Designing a minibinder against HypC

The binding site on HypC, a hydrogenase maturation factor from Pseudomonadota, poses a problem of mixed chemistry. Hydrophobic side chains lie beside polar and charged groups, so a binder must cover the former without leaving the latter short of partners.

Target sequence: MCLGIPGRIIRITDAARKLAMVDVSGVQREVNVACVVEDARPVEDCVGHWVLVHVGFAMSRIDEDEAAATLRVLNELGEVQQELAAMAGTA

Starting binder, 66 residues in three helices: SSIEEELIRLVRRIFVLMKRAYNKFKGEESEDFRRLKRDLEIFGDKYDKVKDDREKLLEFAREFLQ

The two are predicted to dock like this:
């Protein structure tokens, strides 16, 4: 279960409901960005920002360096899982 | 190792953020909210059992982040 993956907000799809299209590792999906927009600012100001996404929710804004570090950690987990699977494979 | 410290920091941060999102969106009748609620319940139950044991917390983080 992927609990938090970095994505980048690419456009607003519904400003009143605070919905935006987010690019998550090359896959675009509509995400609720209410947690990462400032009430005093236009919702369009979040376009271009990096966010940590769970399911259909942007949970927090992250900067580009934090997004890169998080993706590095998630990629290294994939490499560890591959090694553990190879070690467990006896057939 | 620095990757293990990053993992622990990430899993703790995600727990805080999921609780915030749950409180922000509770009352929604959406599949995404039901999924968030379920994931938070499963995560929280298991996290509480391992949060004070570094090796178990690392094992938990490897399972739940991928």

All structures and binding outcomes here were computed, and none was measured. Each trial made one or more swaps in the parent, the best binder so far.

1. L7A+L17G+E28R+D32T. In binder helix 1, L7 had rested on target V73 and L77, and L17 on target M59 and S60. Loop residue E28 had grazed the target, and D32 in helix 2 had met target V55, G56 and F57. The swaps were predicted to make it bind worse. A7 and G17 made only faint contact, R28 nothing steady, and T32 kept only target F57. Lost packing was a likely cause, though no swap was isolated.

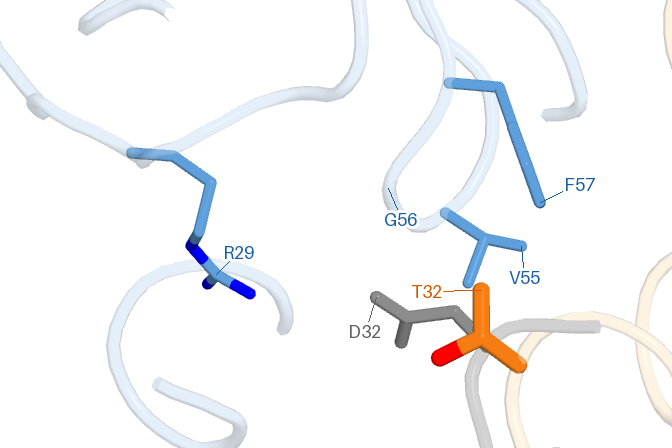
D32T near target V55, G56 and F57, with the old side chain gray, the new one orange and target residues blue. Only one of the repeated predictions is pictured each time, with dashes for its possible hydrogen bonds; the text follows the consensus of the predictions, so the two can differ.

2. F64Y. In helix 3, F64 had lain against target M1 and L3. Against the parent, predicted binding was about a tie. Y64 kept both contacts and added a backbone hydrogen bond to target L3, suggesting that either ring served.

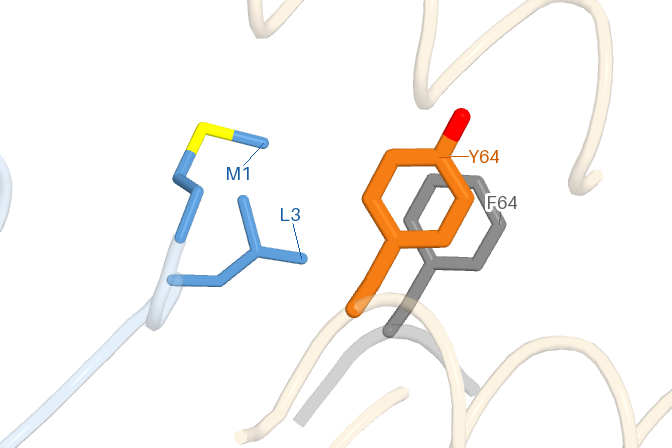
F64Y beside target M1 and L3.

3. L17D. L17 had covered target strand residues M59 and S60. Predicted affinity stood above the parent's, and the swap was kept. D17 still touched target M59 and hydrogen-bonded to S60, whose hydroxyl probably suited a polar partner. Binder E6 also gained a salt bridge to target R72.

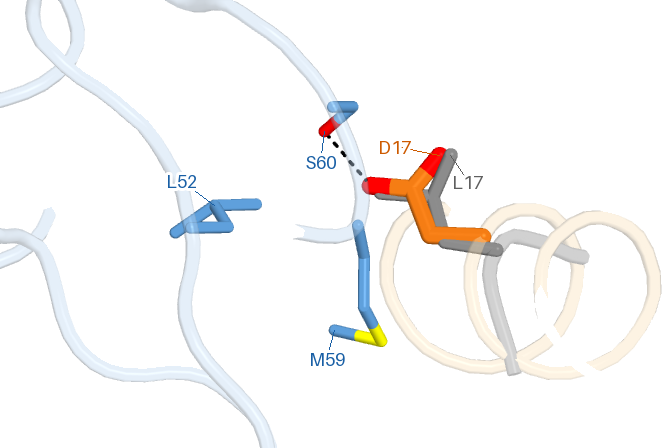
L17D beside target L52, M59 and S60.

4. E6Q+D17L+L36A+F64P. E6 had met target R72 and V73, D17 target M59 and S60, L36 target H54 and F57, and F64 target L3. On this prediction, binding would be far weaker. The binder shifted, losing the salt bridge to target R72 and hydrogen bonds to S60, and P64 scarcely reached the target. Proline may have distorted helix 3, but its share was not separable.

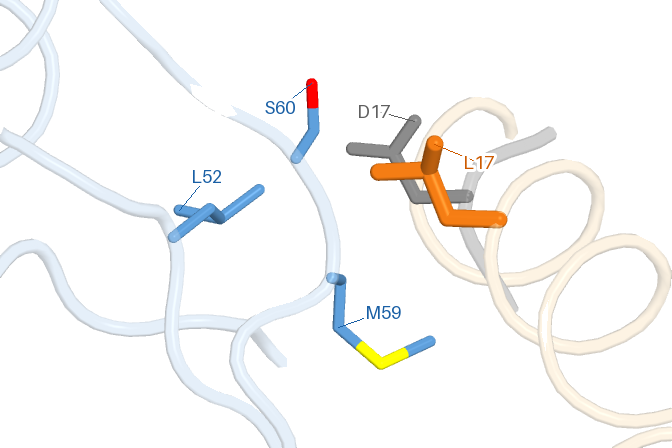
D17L beside target L52, M59 and S60.

5. E6L. In helix 1, E6 had paired with target R72 and touched V73. Predicted affinity was roughly maintained. L6 kept only target V73, so the salt bridge apparently contributed little, as is common for ion pairs open to water.

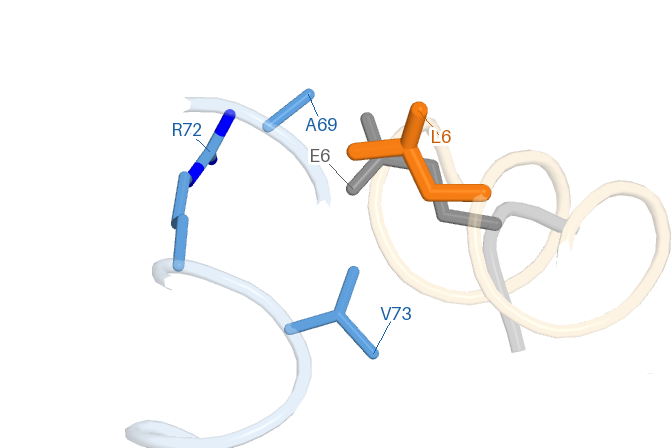
E6L beside target A69, R72 and V73.

6. A21G. In helix 1, A21 had brushed target C35 and M59. In the variant, modelled binding was weaker than in the parent. G21 made the same faint contacts, leaving the result unexplained, though glycine's flexibility may have destabilized the helix.

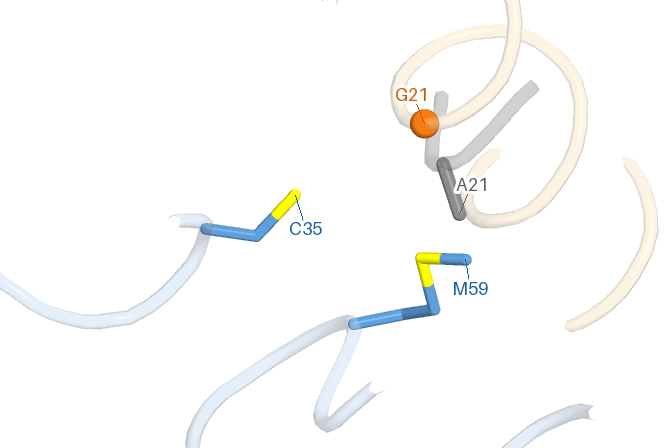
A21G beside target C35 and M59.

7. F33A. In helix 2, F33 had only grazed target F57. The swap was predicted to make the design bind better, and was carried forward. A33 had no stable target contact, but binder F15 reached target L3 and binder D32 hydrogen-bonded to target N32, while some other contacts lapsed. Removing the ring may have let the helices settle differently.

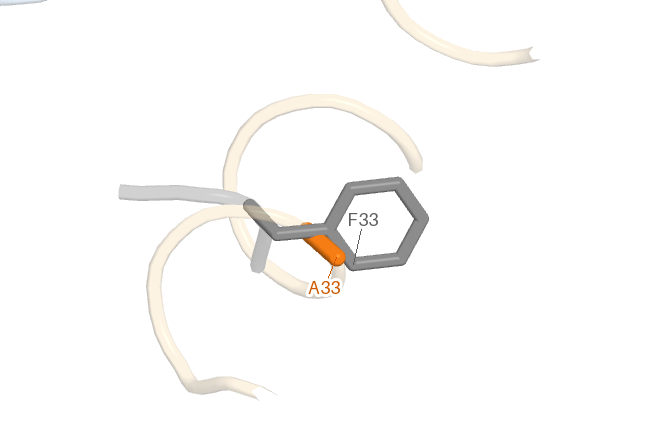
F33A, with the old binder laid onto the new pose and no target residue close enough to draw.

8. R13E+D17L+F25R+L65N. R13 had paired with target E66, D17 had bonded to target S60, and F25 had covered target A34, C35 and F57. L65 had skimmed the target's N-terminus, L74 and L77. The predicted advantage went to the parent by a wide margin. The variant could not be placed reliably, so its contacts were unknown. Repulsion between binder E13 and target E66 may have contributed, as may the loss of hydrophobic side chains.

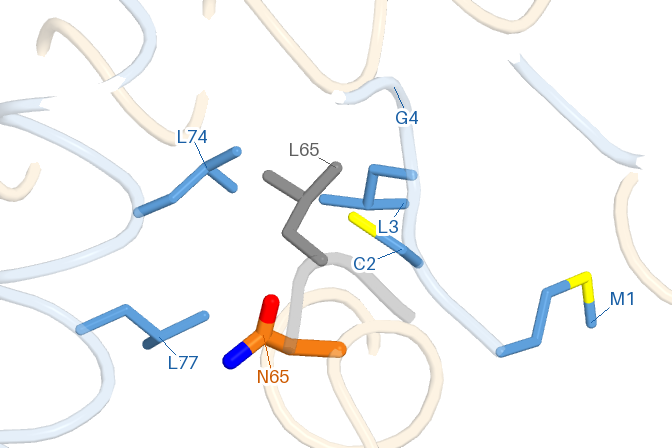
L65N with target M1, C2, L3, G4, L74 and L77.

9. M18N. In helix 1, M18 had pressed against target H54 and M59. Predicted affinity stood far below the parent's. N18 hardly reached either, and binder I14 and F15 lost target L3. A short polar amide probably could not fill methionine's nonpolar space.

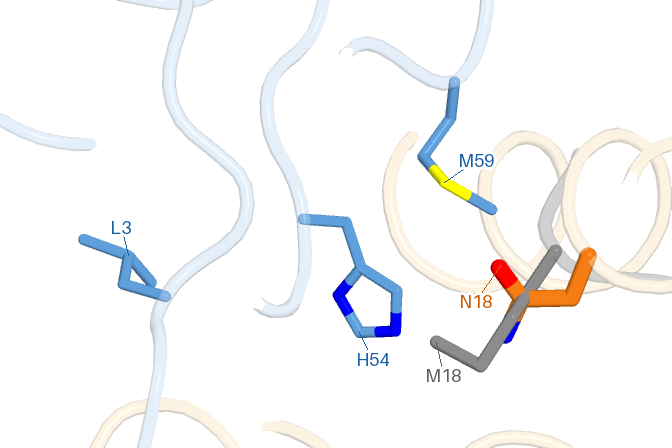
M18N beside target L3, H54 and M59.

10. L36F. In helix 2, L36 had leaned on target F57. On this prediction, binding would be essentially no different. F36 spanned target H54, F57 and M59, but binder M18 lost target H54 and binder F25 lost target A34. Gains and losses may have cancelled.

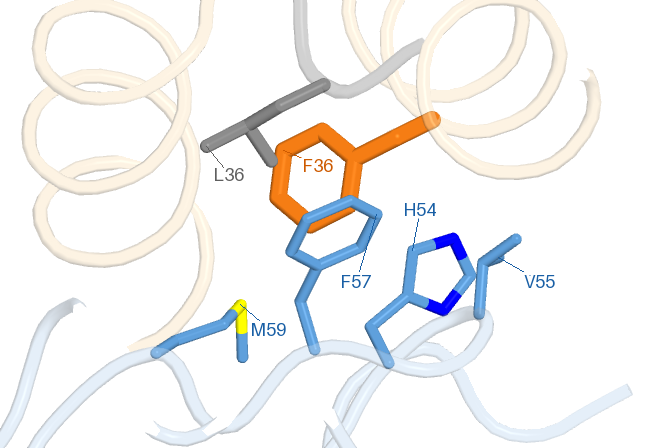
L36F beside target H54, V55, F57 and M59.

11. L65R. At the end of helix 3, L65 had lightly touched target M1 through G4, L74 and L77. Predicted affinity worsened greatly. R65 formed a salt bridge with target E79 and a hydrogen bond to the backbone of target L77, but the binder shifted, and its F15 and F60 lost target L3. A charge probably fitted poorly in leucine's largely nonpolar niche.

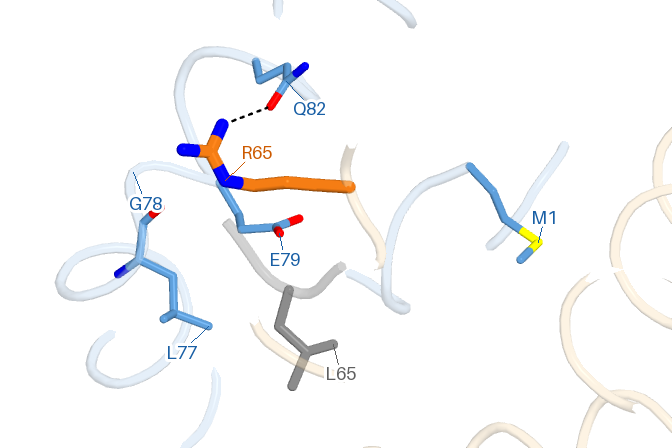
L65R near target M1, L77 and E79, with the old binder laid onto the new pose.

12. D39N. In helix 2, D39 had hydrogen-bonded to target H54. In the variant, computed binding was weaker than in the parent. N39 lay against target M1 and V55 instead, suggesting that the histidine favored a carboxylate over a similarly sized amide.

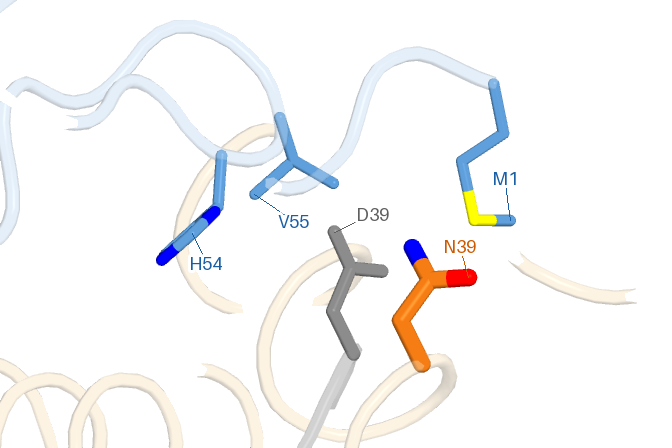
D39N beside target M1, H54 and V55.

13. I3L. Near the start of helix 1, I3 had touched target E76. The swap was predicted to make the design bind better, and was kept. The new leucine touched the same residue, so contacts did not explain the gain. Leucine's greater preference for helices may have helped.

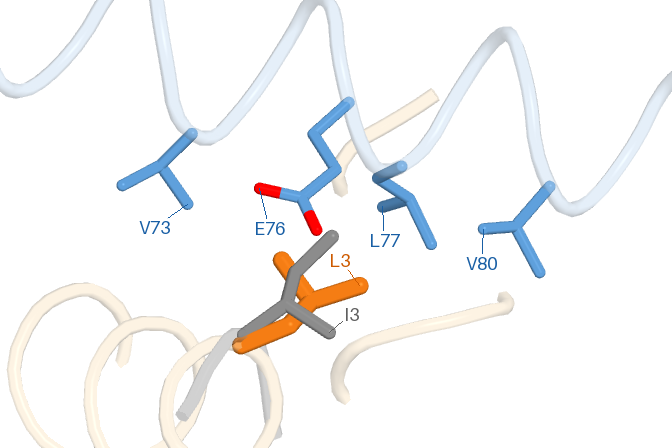
Binder I3L beside target V73, E76, L77 and V80.

14. E6M+R13N+F25Y+D39T. E6 had met target V73, R13 target E66, F25 target A34, C35 and F57, and D39 target H54. The predicted advantage lay heavily with the parent. M6 added target A69, but N13 lost steady contact, Y25 kept only target F57, and T39 moved to target M1 and V55. Losing the polar pairings plausibly hurt, though no single swap could be blamed.

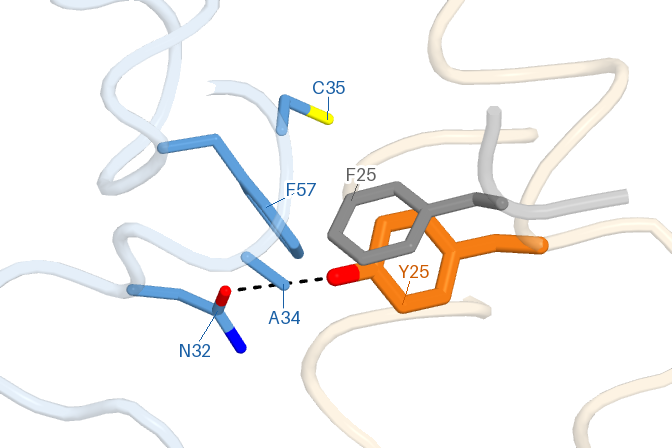
F25Y beside target N32, A34, C35 and F57.

15. K24V+L36F+F60V+F64W. K24 in helix 1 had hydrogen-bonded to the backbone of target C35, L36 had touched target F57, and F60 and F64 in helix 3 had met target L3. Predicted affinity stood above the parent's, and all four swaps were kept. V24 rested on target C35, F36 spanned target H54, F57 and M59, and V60 lost steady contact. W64 preserved the packing and backbone hydrogen bond with target L3. Since L36F alone had tied in an earlier parent, the gain probably involved the other swaps.

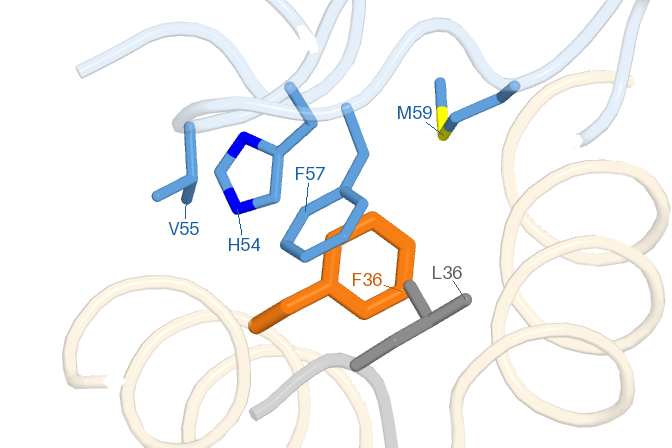
L36F among target H54, V55, F57 and M59.

16. I14S+D32L+R35L+F43Y. I14 in helix 1 had covered target L3 and G4. In helix 2, D32 had met target V55 and F57, R35 target V55, and F43 target L3. On this prediction, binding would be far weaker. S14 still touched target L3 and bonded to the backbone of G4, L32 and L35 drew away from target V55, and Y43 moved to target C2. Poorer nonpolar cover of target L3 and V55 was a plausible joint cause.

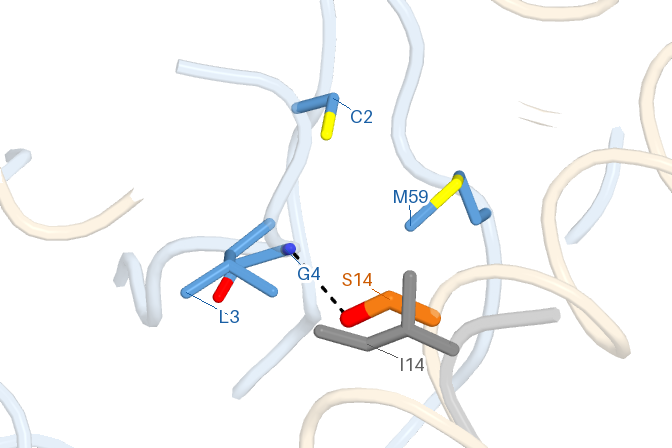
I14S beside target C2, L3, G4 and M59.

17. D48L. In helix 2, D48 had made no lasting target contact. Predicted affinity was about maintained, and the parent stayed. L48 made none either, which likely explained the tie.

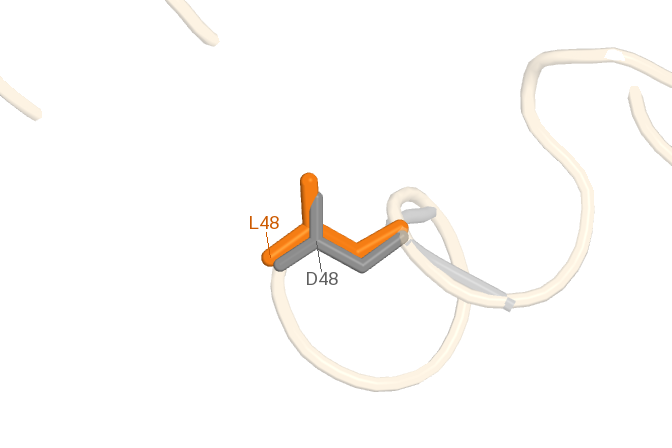
D48L, with no target residue close enough to draw.

The best design came from trial 15 and carried I3L+L17D+K24V+F33A+L36F+F60V+F64W. It was predicted to bind far better than the start, with a confidently modelled interface.

Final sequence: SSLEEELIRLVRRIFVDMKRAYNVFKGEESEDARRFKRDLEIFGDKYDKVKDDREKLLEVAREWLQ

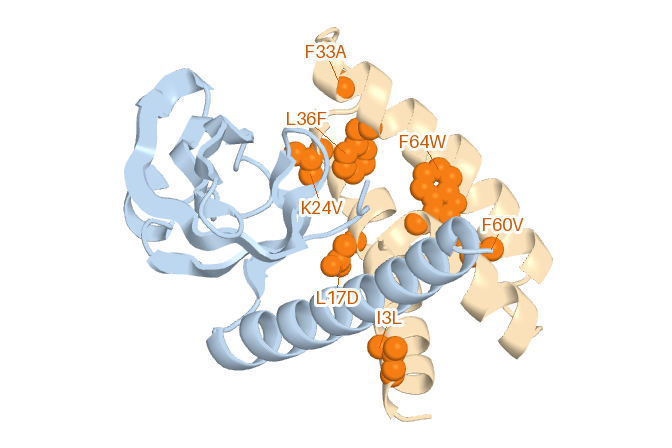
The final complex, with the target pale blue, the binder pale orange and side chains that differ from the start as orange spheres.

The predictions favored broad nonpolar cover. Binder leucines 3, 7 and 10 lined the target helix from T70 to L77. Binder I14, M18, F43 and an aromatic residue at 64 surrounded target L3, while binder F25 and a leucine or phenylalanine at 36 covered target F57. Among polar contacts, the predictions favored aspartate at 17 for target S60 and at 39 for target H54. Binder R13 paired with target E66, though it was never changed alone. Alanine was preferred to phenylalanine at 33.

The predictions disfavored asparagine at binder positions 18 and 39, glycine at 21 and arginine at 65, along with combinations that put serine at 14 or proline at 64. A salt bridge alone did not ensure better predicted binding, and polar groups seemed to help most where the surrounding packing survived.